# Editing a nanobody against toxin ParE

The target is toxin ParE, from the Terrabacteria group.

Target sequence: MFIRITPLALVDLQDIKKYIFAELQNQAAAENTLRKIIAAYKKLADVPFLGSSLATKIDVPTDYRFLISGAYLIFYKIEDRYISISRIIYGKRDYAKILFGELA

Starting nanobody, numbered sequentially rather than by an antibody scheme: EVQLVESGGGLVQAGDSLRLSCTASGRTLSTSAVAWFRQAPGKEREFVSVIYWSRGITDYADSVRGRFSISADSAKNTVYLQMNSLKPEDTAVYYCAVDEVGVEPTYYYEWLFDHWGQGTQVTVSS

Predicted complex (target, then binder):
Amino acid sequence: MFIRITPLALVDLQDIKKYIFAELQNQAAAENTLRKIIAAYKKLADVPFLGSSLATKIDVPTDYRFLISGAYLIFYKIEDRYISISRIIYGKRDYAKILFGELA
Amino acid sequence: EVQLVESGGGLVQAGDSLRLSCTASGRTLSTSAVAWFRQAPGKEREFVSVIYWSRGITDYADSVRGRFSISADSAKNTVYLQMNSLKPEDTAVYYCAVDEVGVEPTYYYEWLFDHWGQGTQVTVSS
């Protein structure tokens, strides 16, 4: 299957890179973290169901799946002809709010 | 491991043409995305062009669109960048890069690519 990365997920990767570099003053650590995340979702081209269903983890109907790469969650959907990398979120954040929006 | 070798660089005059080649060894790139980036002195490396080999999809940076053309020869495992109507601002080291999976991004950051060549110098004098 083909893989696409959404604009938001690409921004997420850029933000992760900037954060790690700024906080740790360590370009090698930032690059290694990004390399691991990117390598993880590239496996989906051959194994689309490698990740877990988010529906089994939260009590909300959803077709999101996710991979774990270190401290980060890689959220994706399997669509008609391609896999869409939707968001890449630090695991301690409120990812349900980020994915589904604010509660009223 | 994939190894990439660029060639075809040189010194030319404004308005001239050059053709760069990127030849891969170690594995066939027919399922990959192959891109050209360039880096002028004192500047960050910037995207120039990409080809998604098996899909026949190409894209270009706005600064080169209409002047540059990317193509591939599967038999030679080689990607070409035809550079026409060259300008002094095209002066840079040109690098080829490969994303082995061919992920489609909305913007071509250099850190999206797995393997890089050593680069070939293109100098355009006025």

Every structure and effect described here is computed, not measured: each outcome reflects how favorable a predicted interface looks.

## Design 1

With Gly102Thr + Tyr107Met, both in the nanobody's CDR3 loop, the modelled interaction gets weaker. Both positions only graze the target, before and after, but their neighbors shift. Binder Val101 gains a backbone hydrogen bond to target Ile3, while binder Val103 loses target Ile3 and Ile5, and binder Arg55 leaves target Phe2. Replacing the flexible glycine may disturb the loop's fit along this strand. The starting nanobody remains the working design.

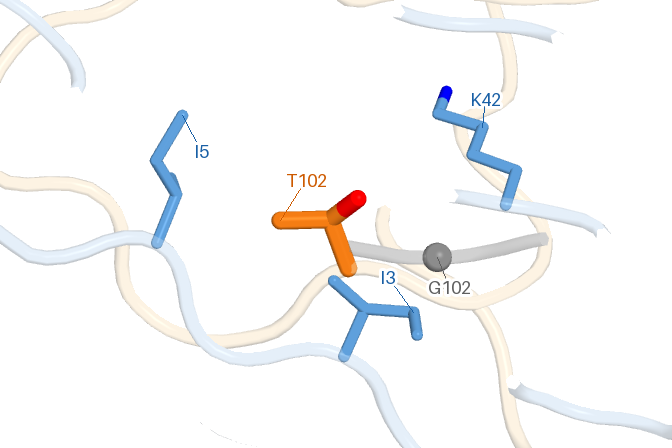
Gly102Thr beside target Ile3, Ile5 and Lys42, with the old side chain gray, the new one orange and the target's residues blue. Dashes in these pictures mark polar contacts in a single prediction; the discussion ignores those that don't recur across predictions.

## Design 2

Glu104Asp + Asp114Ser, also in CDR3, is predicted to be very damaging. Glu104 had hydrogen-bonded backbone to backbone with target Ile3 and Ile5 and rested against Arg4, while Asp114 formed a salt bridge with target Lys42. The variant cannot be placed reliably. Aspartate keeps the charge with less reach, and serine cannot form a salt bridge, so either could matter. The pair is dropped.

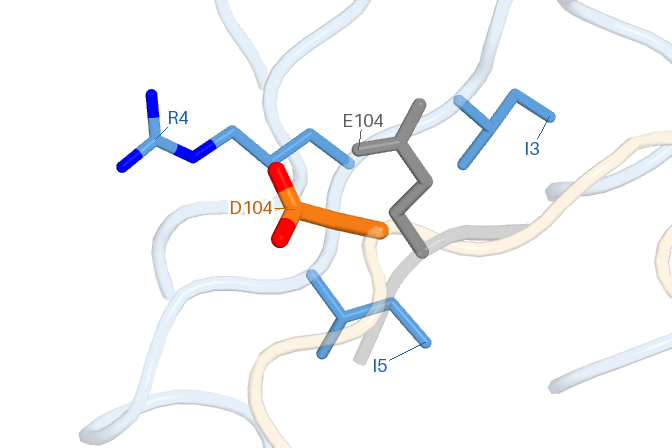
Glu104Asp with target Ile3, Arg4 and Ile5.

## Design 3

Tyr107Phe + Asp114Gln makes the modelled interaction much weaker, and no trustworthy binding mode emerges. Tyr107, which only brushed target Leu10, loses its hydroxyl, and position 114 again loses the charge that paired with target Lys42. This suggests the salt bridge matters, although neither design tests it alone. Neither edit is kept.

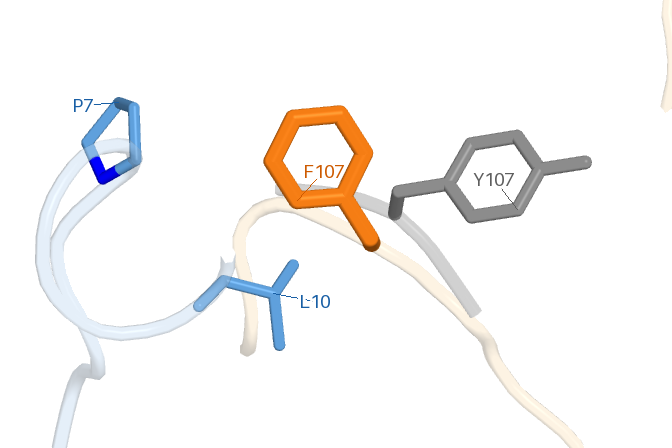
Tyr107Phe near target Pro7 and Leu10, with the variant laid onto the earlier design's pose.

## Design 4

Ile57Thr + Trp111Phe is predicted to be highly damaging. Ile57, in CDR2, had no consistent contact with ParE. Trp111, in CDR3, covered a helical patch of target Leu10, Leu13, Gln14, Lys17, Leu34 and Ile38, and hydrogen-bonded to Gln14. The variant's placement is too uncertain to show whether the smaller ring or the polar threonine is responsible. The working design is unchanged.

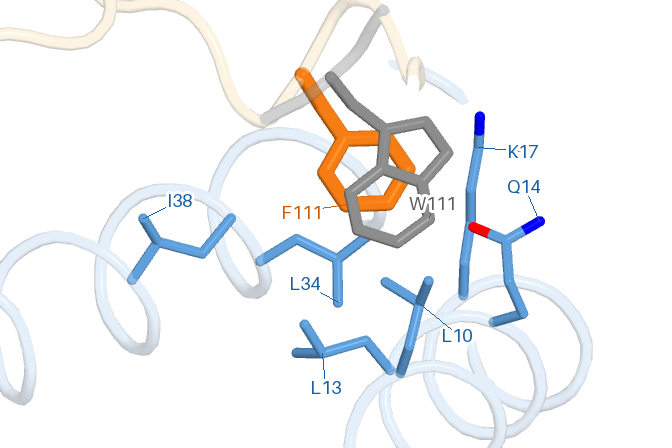
Trp111Phe with target Leu10, Leu13, Gln14, Lys17, Leu34 and Ile38.

## Design 5

With Pro105Ala + Trp111Phe, the modelled interaction gets much stronger. Phe111 keeps target Leu13, Gln14, Leu34 and Ile38, giving up Leu10, Lys17 and the hydrogen bond. Ala105, like the proline, just skims target Ile5 and Leu10, and binder Thr106 eases away from target Pro7.

These contacts do not explain the gain; perhaps removing proline's ring lets CDR3 settle better. Since Trp111Phe also appeared in design 4, its effect seems to depend on the accompanying edit. This becomes the working design.

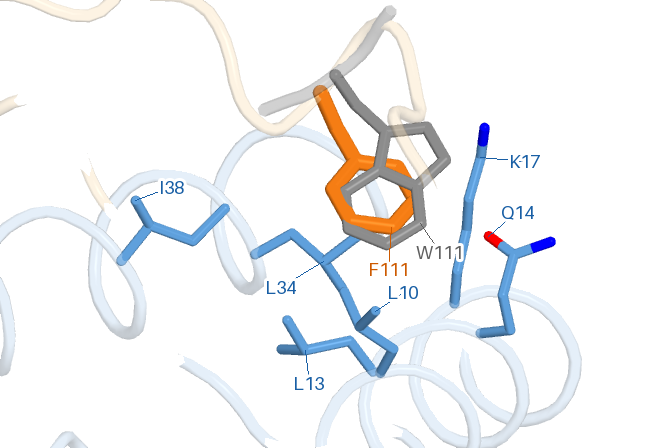
Trp111Phe beside the target's Leu10, Leu13, Gln14, Lys17, Leu34 and Ile38.

## Design 6

Phe111Leu + Leu112Phe weakens the modelled interaction sharply. Leu111 leaves target Leu13 and Gln14 and lies against Leu34, Arg35 and Ile38. Position 112, which touched only target Leu10, now also reaches Leu13 and Ile38 and makes a backbone hydrogen bond to Lys42. Binder Tyr109 loses target Gln14. Moving the ring along by one residue may crowd the patch and displace its neighbors. Design 5 stays.

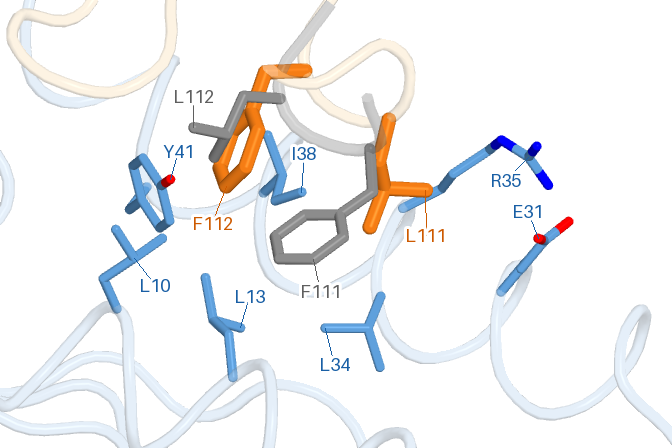
Leu112Phe and Phe111Leu among target Leu10, Leu13, Leu34, Arg35 and Ile38.

## Design 7

The prediction for Tyr109Gly + Leu112Pro is severely damaging, with no dependable complex. Tyr109 had lain against target Leu10 and Gln14, and Leu112 against Leu10. Glycine removes a side chain entirely, while proline restricts the backbone and removes its hydrogen-bond donor. Together they probably uncover the target's leucine and distort the loop. Both are discarded.

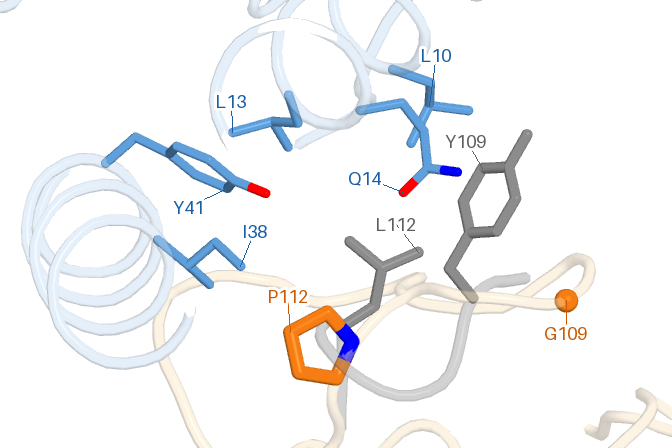
Leu112Pro and Tyr109Gly near target Leu10, Leu13 and Gln14, with the variant laid onto the earlier design's pose.

## Design 8

Val103Leu + Ala105Met gives a far weaker modelled interaction. Val103 had nestled among the target's strand residues Ile3, Arg4 and Ile5 and helix residues Tyr41 and Lys42. The nanobody now docks differently: Leu103 meets target Lys17, Gln27 and Glu31, and Met105 meets Glu31, Leu34 and Arg35. The original site may lack room for one or both larger side chains. Design 5 is retained.

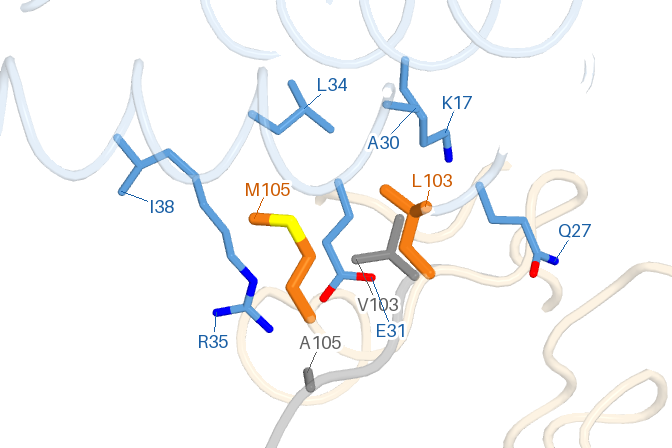
Val103Leu and Ala105Met with target Lys17, Gln27, Glu31, Leu34 and Arg35, with the old binder laid onto the new pose.

## Design 9

Val103Thr + Tyr107Glu is predicted to be tolerated, with little net change. Thr103 holds on to target Ile3 and Ile5, though it loses Arg4, Tyr41 and Lys42. Threonine shares valine's size and branching, so shape may matter more here than being fully nonpolar. Glu107 remains at the fringe of target Leu10, as tyrosine was. Without a gain, the edits are not carried forward.

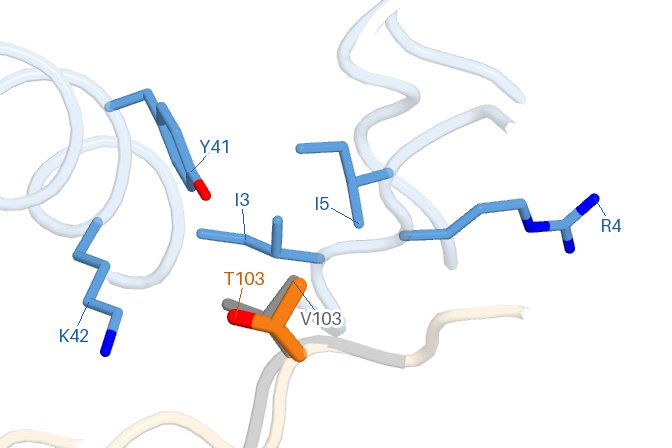
Val103Thr among target Ile3, Arg4, Ile5, Tyr41 and Lys42.

## Design 10

Tyr107Ala + Tyr109Phe leaves the modelled interaction about the same. Ala107 has only the same glancing contact with target Leu10 as the tyrosine. Phe109 keeps target Gln14 but slips off Leu10. In this setting, the ring at 107 and the hydroxyl at 109 both appear dispensable. Design 5 remains the working design.

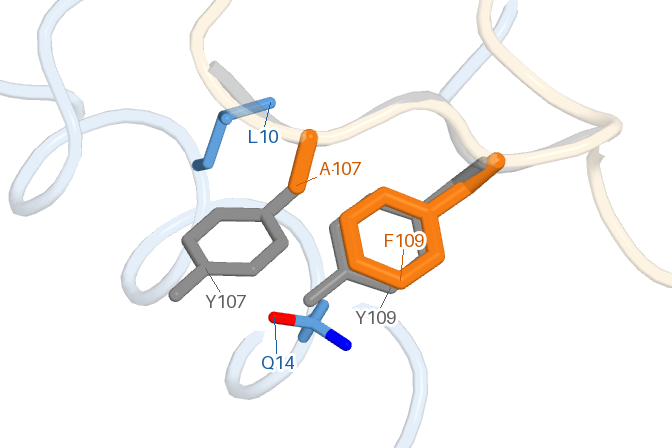
Tyr109Phe and Tyr107Ala beside target Leu10 and Gln14.

## Design 11

Arg55Lys + Thr106Pro is tolerated in the prediction, with no clear shift either way. In CDR2, Lys55 still leans on target Phe2 but lacks arginine's hydrogen bond to Tyr82. Pro106 sits against target Ile5, Pro7 and Leu10, where threonine made only light contact, and binder Tyr107 closes onto Leu10. The added packing may offset the lost bond, or both may be minor. Neither edit is adopted.

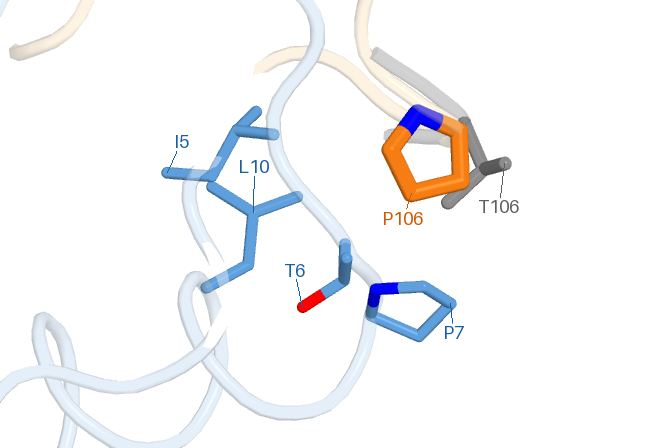
Thr106Pro with target Ile5, Thr6, Pro7 and Leu10.

## Design 12

Under Tyr109Ala + Phe111Leu, the modelled interaction gets weaker. Ala109 no longer reaches target Leu10 or Gln14, and Leu111 keeps Leu34 and Ile38 but loses Leu13 and Gln14. Binder Thr106 and Tyr107 settle onto target Pro7 and Leu10, respectively, apparently without making up the difference. Removing both rings probably leaves too much of this helix uncovered. The pair is set aside.

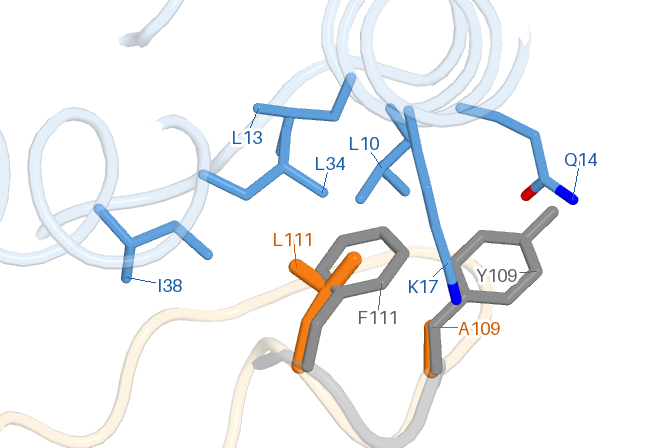
Phe111Leu and Tyr109Ala with target Leu10, Leu13, Gln14, Leu34 and Ile38.

## Design 13

Tyr107His + Leu112Phe is predicted to be strongly damaging. The nanobody takes a different position, with His107 making no lasting contact. Phe112 trades target Leu10 for Leu13, Gln14, Lys17 and Leu34, much of the patch that binder Phe111 had occupied. Together with design 6, this suggests that a ring at 112 competes with its neighbor for that surface. The working design stands.

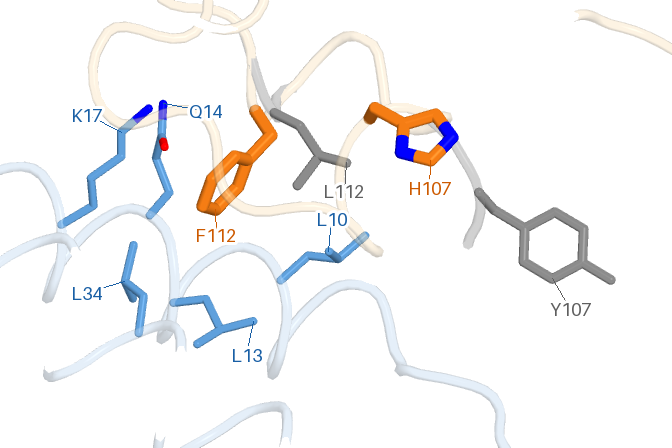
Leu112Phe and Tyr107His with target Leu10, Leu13, Gln14, Lys17 and Leu34, with the old binder laid onto the new pose.

## Design 14

Tyr109Phe + Phe111Asp is predicted to be advantageous. Asp111 gives up target Leu13, Gln14 and Ile38, keeps Leu34, and forms a salt bridge with Lys17. Phe109 covers target Leu13 as well as Leu10 and Gln14. Binder Tyr107 now rests on target Leu10 and hydrogen-bonds to Gln14 and the Val11 backbone, while binder Thr106 regains target Pro7.

The edits seem to divide the work, with the ring covering the leucines and the acid pairing with the nearby lysine. Tyr109Phe brought no gain in design 10, but it had a different partner there, so the credit stays with the pair. This is the new working design.

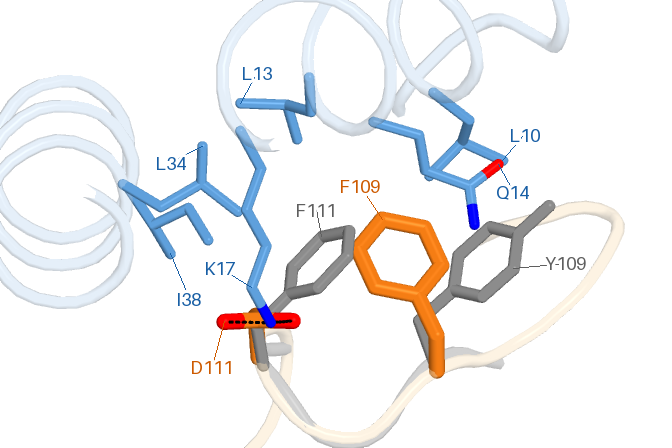
Phe111Asp and Tyr109Phe with target Leu10, Leu13, Gln14, Lys17 and Leu34.

## Design 15

Val101Gln + Asp111Trp makes the modelled interaction weaker. Gln101 lies against target Lys42, as valine did. Trp111 spreads over target Leu13, Gln14, Lys17, Leu34 and Ile38, but cannot form the salt bridge. Binder Phe109 loses target Leu13, and binder Tyr107 loses its hydrogen bonds to target Val11 and Gln14. The bulky ring may cover more surface at its neighbors' expense. Design 14 is kept.

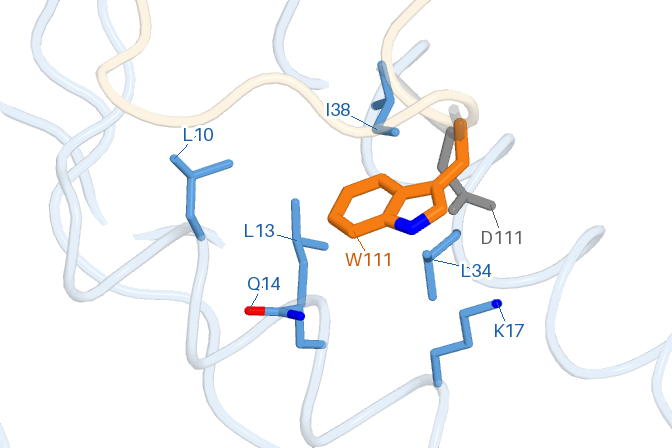
Asp111Trp among target Leu13, Gln14, Lys17, Leu34 and Ile38.

## Design 16

With Arg55Leu + Ala105Ile, the modelled interaction becomes much weaker, and the docking is unreliable. Arg55 had rested on target Phe2, an aromatic ring that suits a long, positively charged side chain. Ala105 had come to lie against target Leu10. Leucine removes the charge, and isoleucine adds bulk where methionine also accompanied a large drop. Either could contribute, and neither is retained.

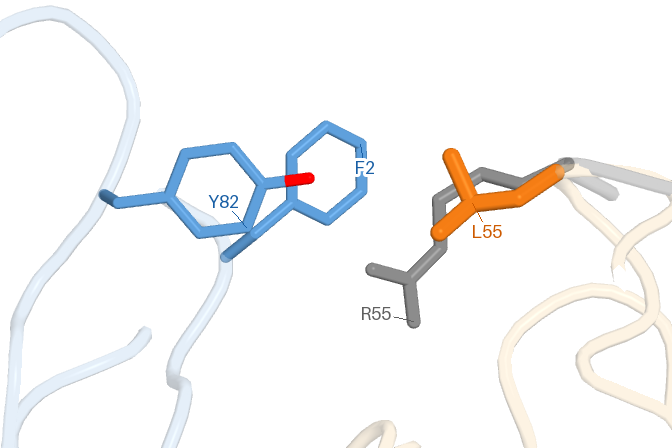
Arg55Leu near target Phe2 and Tyr82, with the variant laid onto the earlier design's pose.

## Design 17

Val101Glu + Phe109Thr is predicted to do heavy damage, leaving no credible arrangement of the two proteins. Val101 had touched target Lys42, and Phe109 spanned target Leu10, Leu13 and Gln14. Glutamate might seem to suit the lysine, but binder Asp99 and Asp114 already pair with it, so another acid could be repelled. Threonine is probably too small to replace the ring. The working design is unchanged.

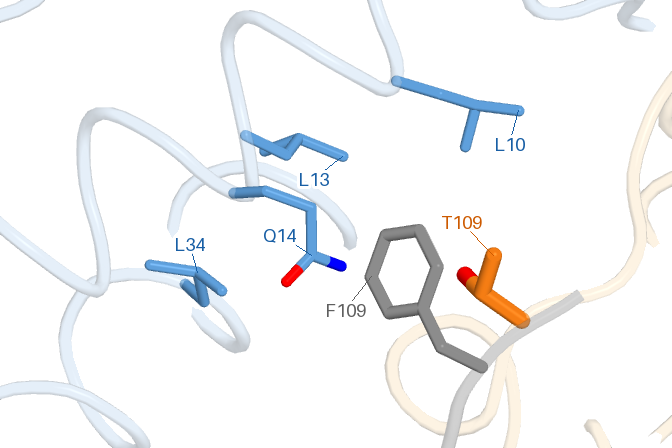
Phe109Thr with target Leu10, Leu13, Gln14 and Leu34.

## Design 18

Gly102Trp + Glu104Trp greatly weakens the modelled interaction, and the complex cannot be predicted with confidence. Gly102 had skimmed target Ile3. Glu104 had paired its backbone with target Ile3 and Ile5, lain against Arg4 and hydrogen-bonded to Tyr82. Two large rings plausibly obstruct this close approach to the strand, and the negative charge beside the arginine is lost too. Both edits are dropped.

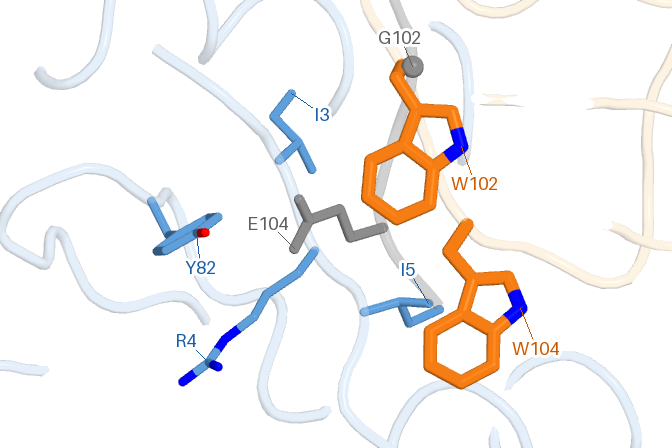
Glu104Trp and Gly102Trp beside target Ile3, Arg4, Ile5 and Tyr82.

## What ParE wants from a binder

Design 14 is the best overall, differing from the start by Pro105Ala + Tyr109Phe + Trp111Asp. Its interface is confidently predicted, and its modelled interaction is much stronger than the starting one.

Final sequence: EVQLVESGGGLVQAGDSLRLSCTASGRTLSTSAVAWFRQAPGKEREFVSVIYWSRGITDYADSVRGRFSISADSAKNTVYLQMNSLKPEDTAVYYCAVDEVGVEATYYFEDLFDHWGQGTQVTVSS

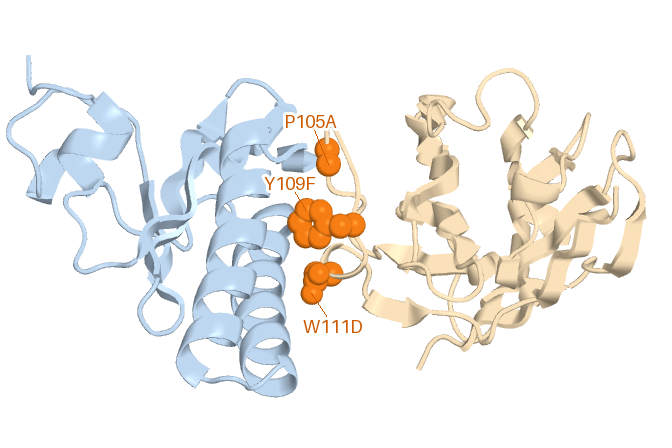
The final complex, with the target pale blue, the binder pale orange and the side chains that differ from the start as orange spheres.

Because edits came in pairs, preferences at single positions are inferences. Along the target's Ile3–Ile5 strand, the predictions favor a compact stretch of CDR3: glycine at 102, valine or threonine at 103, glutamate at 104 with its backbone paired to the strand, and alanine at 105. Nearby, target Phe2 suits arginine or lysine at binder position 55.

On the helical face, they favor an aromatic ring at binder position 109 over target Leu10, Leu13 and Gln14, with leucine at 112. Position 111 can cover the nonpolar patch with a ring, but the best combination pairs Phe109 with Asp111, which reaches target Lys17. Binder Tyr107 then adds hydrogen bonds, though it was replaceable earlier. Target Lys42 is met by binder Asp99, which was never varied, and Asp114.

The predictions argue against added bulk at binder positions 102–105, a small residue at 109, leucine at 111, phenylalanine or proline at 112, and loss of the charge at 114. Overall, they favor a loop that lies close to the strand, covers the exposed leucines without crowding, and places acids beside the target's Lys17 and Lys42.